The target was glutathione peroxidase from Paracoccaceae.

Target sequence: MFAQPLSGPAPRWSLPSIEGGVISSSDFKGKALLLVNSASLCGYTPQYTGLQALQDKWGDRGLVVLAVPSDDFNQEKDSNGAVKEFCELTFGLSLPMAEISHVTGPEAAGPYPWLAQELGFVPRWNFNKVLFDGEGRVIGTWGSGAEPLGGEIEAAVSAALS

Starting minibinder sequence: NERKRRIKALLEALQRDLLRLQRELAAAGGSAAEIIREMREAFYENYIEDLDPDSDSEDAREDKEALDQFLDEYLHPVPDEMRRAR

The predicted pose of the binder on its target:
């Protein structure tokens, strides 16, 4: 059963990749995208483990989990290199990841200005989540406390991919 | 600013110690969350310079608030089945 979308298709957006190059919304056409603003020095940072597990479980079914590191809440490391090294060494993280970006305010990057304008969705803290369907429509949003596995996020991912 | 840098340094030091402790206790088959809860007062003493209850230090209050928030978030329970599956 399809979840009812909360929006029409998002306009094309892009973010700089922490690996170099560009992450484009067109890369995710036909796939479900779970977008997560993140930080390295947050009490919720262990959610990276669940996010990676979600990607591992659902990736072959068409899920991409994208992390967008941000210092907007004053809990991120000072450089993209430090973030990348920390995530890889501490969590074995292999998720696609943007460079450190703003996710709130007038310099918000990628889809975040549109999410604010279209849905009133502005991250209130680290590890806020947005799920897009394969056409770029928002089908769910969650706050920091929503665990990646075993709950509402995973249920929405399952529904989007069915 | 200097206040923001101080708080980040505190959280980075705390996180480093918690993640190391968590790895060590998981290797021994124990629950790091229970031990970390019991050690909470020791973390205050370890990371906050002025815990004197008669002190009006704004820095100490801010540091304690940041540490409390981090620990409350960090100790959010993980379901038992996920813990055993790892």
């Amino acid at each position: 059963m399809f979840a009812q979308p909360l929006s029409g298709p998002a306009p094309r957006w892009s973010l700089p990749s922490i690996e170099g190059g560009v992450i484009s919304s067109s890369d995710f056409k036909g796939k479900a995208l779970l977008l997560v603003n993140s930080a390295s020095l947050c009490g919720y940072t262990p959610q990276y483990t669940g996010l990676q597990a979600l990607q591992d479980k659902w990736g072959d079914r068409g899920l991409v989990v994208l992390a967008v590191p941000s210092d907007d809440f004053n809990q991120e490391k000072d450089s993209n290199g430090a973030v990348k090294e920390f995530c890889e060494l501490t969590f074995g993280l292999s998720l696609p990841m943007a460079e450190i970006s703003h996710v709130t305010g007038p310099e918000a990057a990628g889809p975040y200005p549109w999410l604010a304008q279209e849905l009133g969705f502005v991250p209130r803290w680290n590890f806020n989540k947005v799920l897009f369907d394969g056409e770029g429509r928002v089908i769910g949003t969650w706050g920091s406390g929503a665990e990646p596995l075993g709950g509402e996020i995973e249920a929405a991912v399952s529904a989007a991919l069915s | 600013n200097e206040r923001k840098r101080r708080i980040k340094a505190l959280l980075e030091a705390l996180q480093r110690d918690l993640l190391r402790l968590q790895r060590e206790l998981a290797a021994a088959g124990g629950s790091a969350a229970e031990i970390i809860r019991e050690m909470r007062e020791a973390f205050y003493e370890n990371y906050i310079e002025d815990l004197d209850p008669d002190s009006d230090s704004e820095d100490a209050r801010e540091d304690k608030e940041a540490l409390d928030q981090f620990l409350d978030e960090y100790l959010h329970p993980v379901p038992d089945e996920m813990r055993r599956a790892r």

All structures, and the effects of all changes on binding, were predicted computationally rather than measured.

Round 1 introduced Glu12→Tyr/Leu19→Phe in the binder's first helix. Glu12 had packed against target Leu41 and formed a salt bridge with target Lys77, whereas Leu19 only grazed target Phe86 and Thr90. With these changes included, the binder was predicted to fall far short of the incumbent, the starting design. No reliable binding mode emerged. Tyrosine cannot supply the charge that paired with Lys77, a possible cause that this round did not isolate.

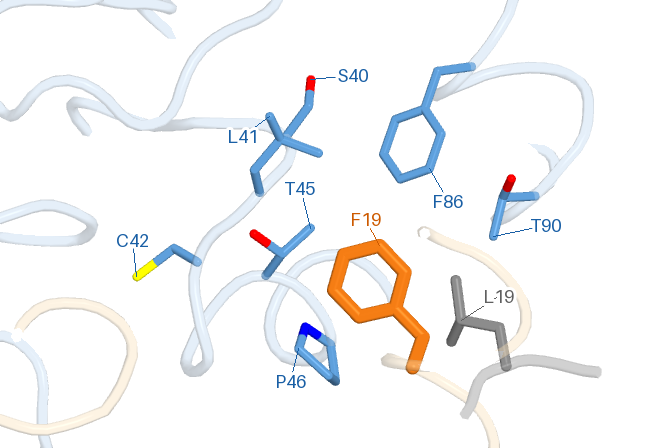
Binder Leu19→Phe near target Phe86 and Thr90, with the old side chain in gray, the new one in orange and target residues in blue. Each close-up shows one of several predicted models, with close polar atoms joined by dashes; the description keeps to bonds found in a majority of the models.

Round 2 made Lys8→His/Leu11→Tyr in the same helix. Lys8 had lain against target Leu41 and Asn74, paired with Asp71 and hydrogen-bonded to the Glu76 backbone, while Leu11 rested on target Gln75. The variant showed a large loss of predicted affinity. It could not be placed with confidence. Histidine, shorter and mostly uncharged, probably replaced lysine poorly, although the bulkier tyrosine may also have interfered.

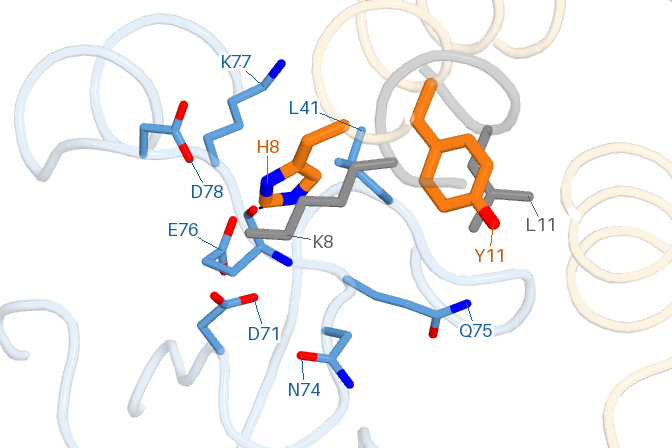
Binder Lys8→His/Leu11→Tyr beside target Leu41, Asp71, Asn74, Gln75 and Glu76.

Round 3 combined Lys4→Arg/Leu19→Phe. Lys4 had packed on target Asn74 and hydrogen-bonded to it through its own backbone, and Leu19 lay at the interface margin. The computed verdict was a binder roughly equivalent to the incumbent. Arg4 still engaged Asn74 and added a salt bridge to target Asp71, while Phe19 reached target Pro46, Phe86, Thr90 and Phe91. These additions brought no evident benefit, but the tolerance of Phe19 implicated Glu12→Tyr in the first round's loss.

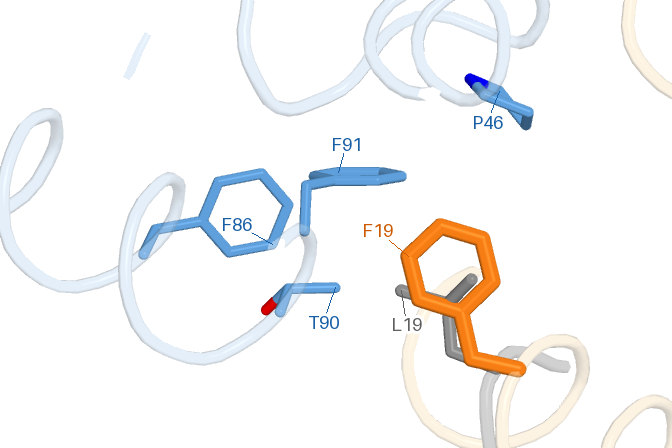
Binder Leu19→Phe with target Pro46, Phe86, Thr90 and Phe91.

Round 4 tested Lys4→His/Lys8→Asn, replacing the binder lysines that met the target loop around Asp71 and Asn74. Carrying these changes, the binder formed a far weaker predicted interaction than the incumbent. Its position on the target was unresolved. As in round 2, a shorter residue had replaced Lys8, suggesting that this acidic loop needed a long, positively charged partner.

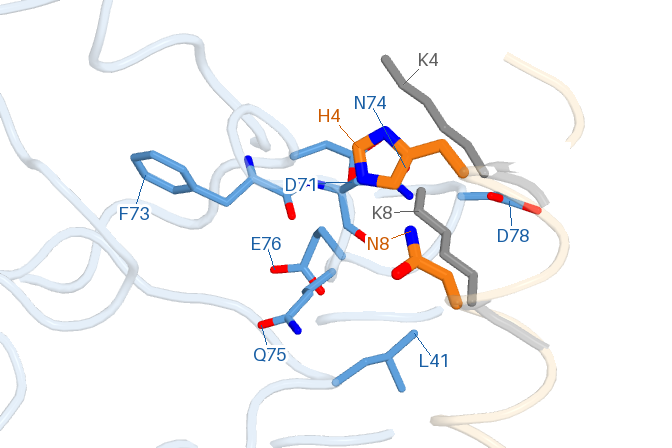
Binder Lys4→His/Lys8→Asn, superimposed on the earlier design's pose, near target Asp71, Asn74 and Glu76.

Round 5 made Lys4→Gln/Met82→Phe. Lys4 had contacted target Asn74, and Met82, in the third helix, had packed on target Leu149. When these changes were introduced, the modelled complex was about as tight as before. Gln4 kept the packing on Asn74 without the hydrogen bond, Phe82 found no stable partner, and binder Gln15 left target Leu41. Neither the charge at position 4 nor the Met82 contact appeared essential.

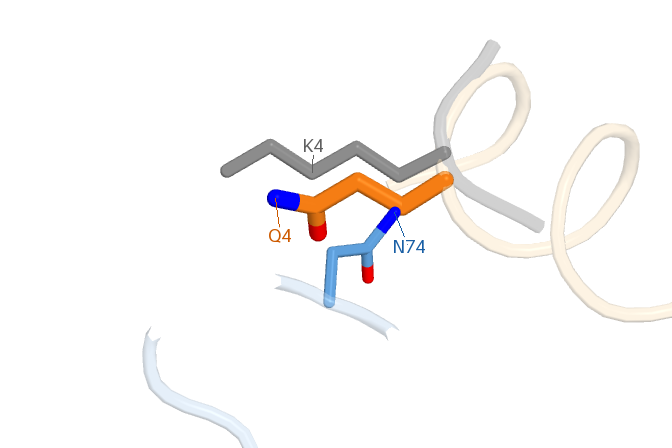
Binder Lys4→Gln next to target Asn74.

Round 6 introduced Tyr74→Phe/Pro77→Val in the third helix. Tyr74 had rested on target Pro46, and Pro77 had only brushed target Glu147. The sequence containing this pair was predicted to bind more tightly and became the incumbent. Phe74 retained Pro46 and formed a backbone-to-backbone hydrogen bond with target Gly43, while Val77 packed on target Tyr44, Pro46 and Gln47. Binder Gln15 lost contact with target Leu41, and binder Asp80 approached the like-charged target Glu147. A closer nonpolar fit around Pro46 plausibly explained the gain, though neither change could be credited alone.

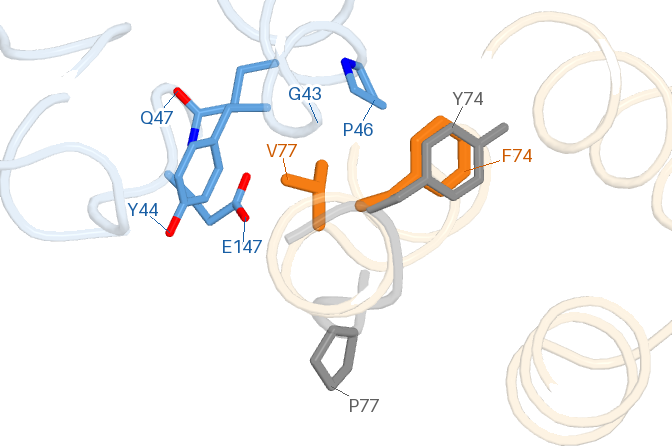
Binder Tyr74→Phe/Pro77→Val with target Gly43, Tyr44, Pro46, Gln47 and Glu147.

Round 7 applied Lys8→Glu/Phe74→Met to that design. Lys8 had paired with target Asp71, and Phe74 had engaged target Gly43 and Pro46. With both changes present, the binder was expected to underperform the incumbent by a wide margin. No dependable pose was obtained. Glu8 would place a negative charge beside Asp71, a likely source of repulsion, and losing the ring at position 74 may have added to the cost.

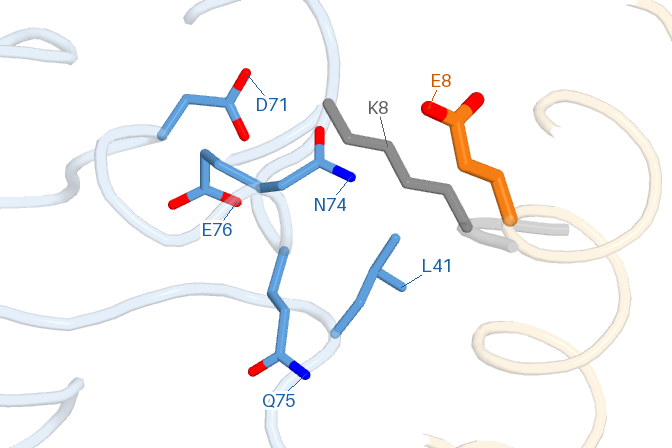
Binder Lys8→Glu, overlaid on the earlier design's pose, near target Leu41, Asp71 and Glu76.

Round 8 tested Gln69→Ser/Glu73→Trp in the third helix. Both original residues had packed on target Trp125. Glu73 had also hydrogen-bonded to it and to the target Gly43 backbone, while lying against Gly43 and Tyr44. Predicted affinity dropped sharply for this variant. The model found no convincing placement. Serine was perhaps too short to reach Trp125, and tryptophan offered bulk where a carboxylate had accepted hydrogen bonds.

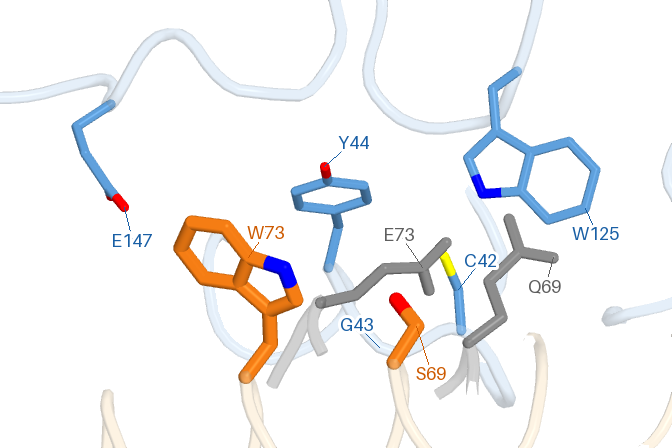
Binder Gln69→Ser/Glu73→Trp near target Gly43, Tyr44 and Trp125.

Round 9 made Glu73→Leu/Arg83→Tyr. Glu73 had linked target Gly43 and Trp125, whereas Arg83, further along the third helix, made only glancing contact with target Glu147. The computed verdict was a severely impaired binder. Leu73 still packed on Gly43 and Tyr44 but made no hydrogen bonds, Tyr83 had no lasting contact, and binder Gln69 left Trp125. Binder Val78 gained packing on target Pro46 and binder Arg84 a salt bridge to Glu147, which apparently could not offset the lost polar anchoring.

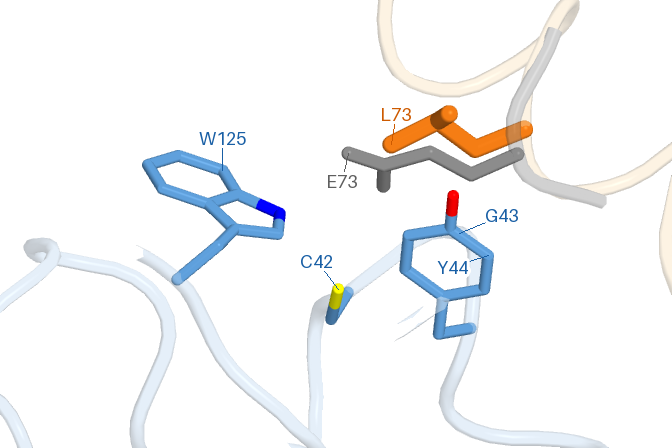
Binder Glu73→Leu with target Cys42, Gly43, Tyr44 and Trp125.

Round 10 combined Phe70→Ile/Arg83→Met. Phe70, in the third helix, had covered target Leu41, Cys42 and Gly43, while Arg83 was at the fringe near target Glu147. Carrying this pair, the binder had a modelled interaction much weaker than the incumbent's. Its orientation was uncertain. A branched side chain may have been unable to cover the loop as a flat ring did, although a contribution from Arg83 could not be excluded.

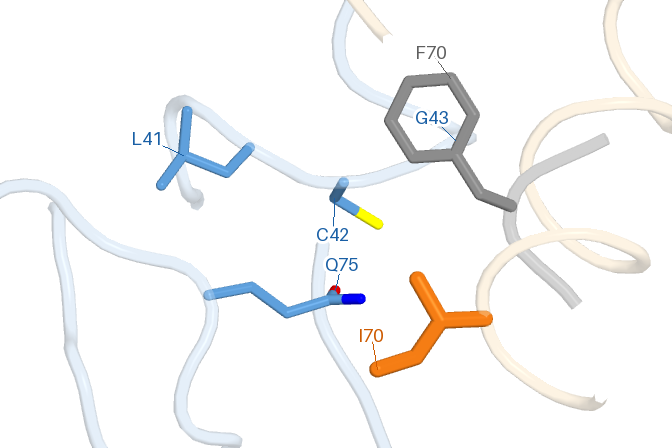
Binder Phe70→Ile beside target Leu41, Cys42, Gly43 and Gln75.

Round 11 introduced Leu11→Ala/Glu73→Gln. Leu11 had packed on target Gln75, and Glu73 had hydrogen-bonded to target Gly43 and Trp125. When these changes were made, the predicted complex was far weaker. Ala11 only skimmed target Leu41, and Gln73 packed on Gly43 and Tyr44 without either hydrogen bond. Binder Gln69 and Phe70 lost their contacts with Trp125 and Leu41, respectively. The failure of a similarly sized amide to keep those bonds suggested that position 73 needed a carboxylate, though shortening Leu11 may also have mattered.

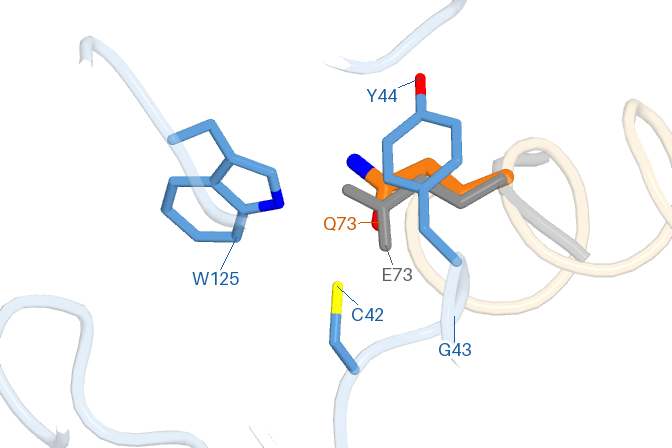
Binder Glu73→Gln with target Cys42, Gly43, Tyr44 and Trp125.

Round 12 tested Asp50→Pro/Glu73→Asp. Asp50 lay in a binder loop with no persistent target contact, and Glu73 had engaged target Gly43, Tyr44 and Trp125. The sequence containing these changes bound more tightly in the prediction and became the incumbent. Asp73 gave up the hydrogen bond to Gly43 but kept the one to Trp125 and still packed on Gly43 and Tyr44. Binder Phe74 gained packing on Gly43. The shorter acid may have let the helix settle closer, while Pro50, still without a target contact, may have stiffened its loop; the two effects were not separated.

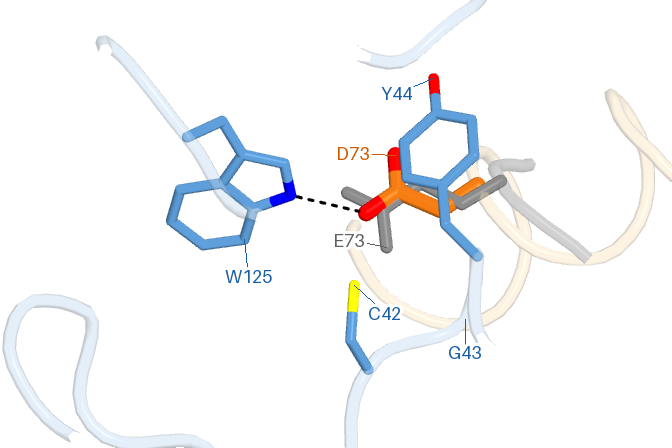
Binder Glu73→Asp with target Cys42, Gly43, Tyr44 and Trp125.

Round 13 applied Gln15→Arg/Asp80→Asn to the updated design. Gln15, in the first helix, had hydrogen-bonded to target Thr45 and the Ser40 backbone and packed on Phe86. Asp80, in the third, had lain against the like-charged target Glu147. With these changes included, the binder was predicted to trail the incumbent badly. No well-defined complex resulted. Neutralizing Asp80 should have eased repulsion, so the likelier cause was that the longer, charged arginine did not fit the glutamine's polar site.

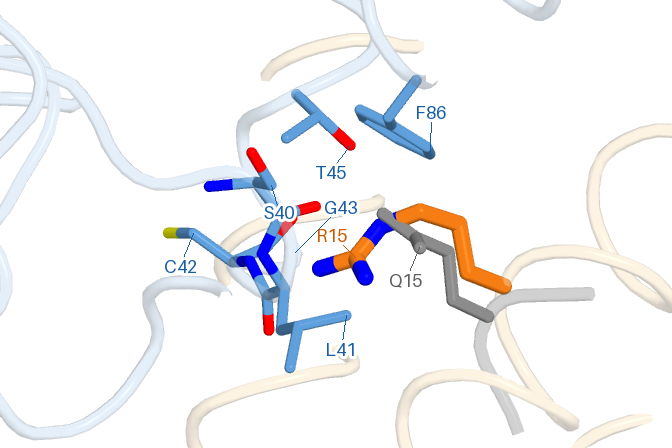
Binder Gln15→Arg, superimposed on the earlier design's pose, near target Ser40, Thr45 and Phe86.

Round 14 made Leu19→Phe/Asp80→Ala. Leu19 had been in slight contact with target Thr90, and Asp80 had sat against target Glu147. The variant's predicted affinity was roughly at parity with the incumbent's. Phe19 packed on Thr90, and Ala80 touched Glu147 without the charge conflict. That conflict therefore seemed to cost little, and the tolerance of a neutral residue here pointed further to Gln15→Arg as the cause of the preceding loss.

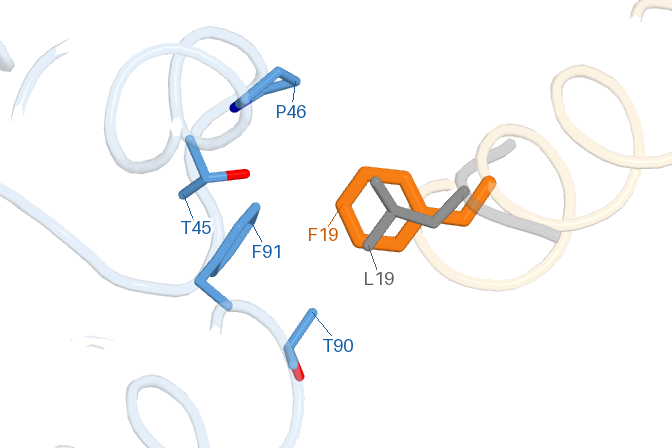
Binder Leu19→Phe near target Thr45, Pro46, Thr90 and Phe91.

Round 15 combined Ile36→Glu/Gln69→Arg. Ile36, in the second helix, had no regular target contact, and Gln69 had packed on target Trp125. The computed verdict was an essentially equivalent binder. Glu36 likewise made no steady contact and Arg69 still lay on Trp125, although binder His76 lost a hydrogen bond to the target Gly145 backbone. Either long side chain at position 69 apparently sufficed to meet the tryptophan ring.

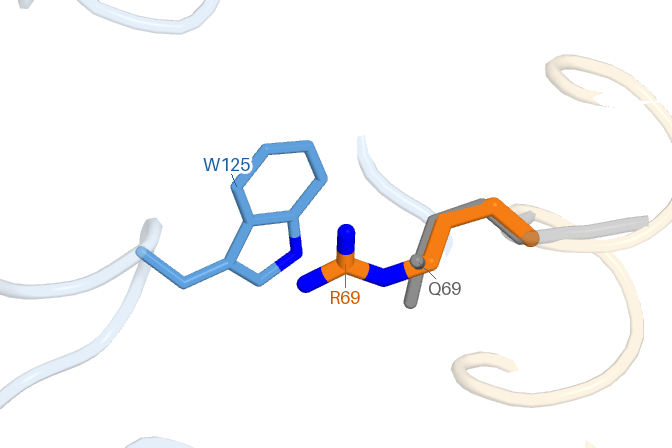
Binder Gln69→Arg against target Trp125.

The best design overall was that of round 12, carrying Asp50→Pro/Glu73→Asp/Tyr74→Phe/Pro77→Val. It was predicted to bind far better than the starting design, with a confidently modelled interface.

Final sequence: NERKRRIKALLEALQRDLLRLQRELAAAGGSAAEIIREMREAFYENYIEPLDPDSDSEDAREDKEALDQFLDDFLHVVPDEMRRAR

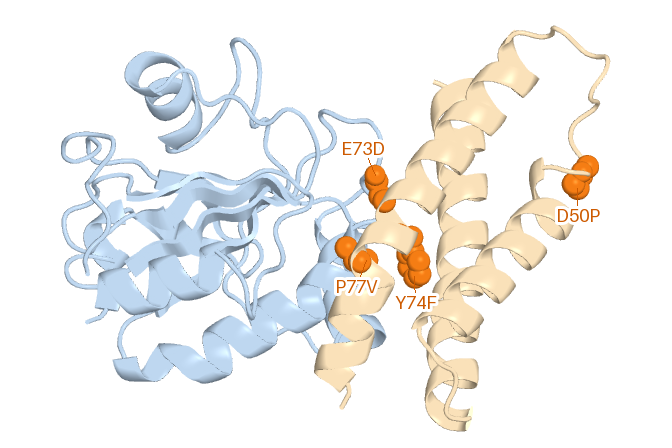
The final complex, with the target in pale blue, the binder in pale orange and side chains that differ from the start as orange spheres.

The predictions favored a binder that held the target segment from Ser40 to Gln47 with its first and third helices, although the pairing of changes left individual assignments inferential. In the first helix, they favored a long cation at position 8 for target Asp71, leucine at 11 against Gln75, an acid at 12 for Lys77, and glutamine at 15 for Ser40 and Thr45. In the third, they favored an aromatic ring at 70 over target Leu41 to Gly43, a carboxylate at 73 hydrogen-bonding to Trp125 (aspartate in the best design), and nonpolar phenylalanine and valine at 74 and 77 around Pro46.

Binder positions 4, 19, 36, 69, 80 and 82 each accepted some substitution, but extra peripheral contacts brought no clear predicted gain. The predictions argued against shortening Lys8 or reversing its charge, removing the acid at 12 or 73, placing arginine at 15, and exchanging the rings at 70 or 74 for aliphatic side chains.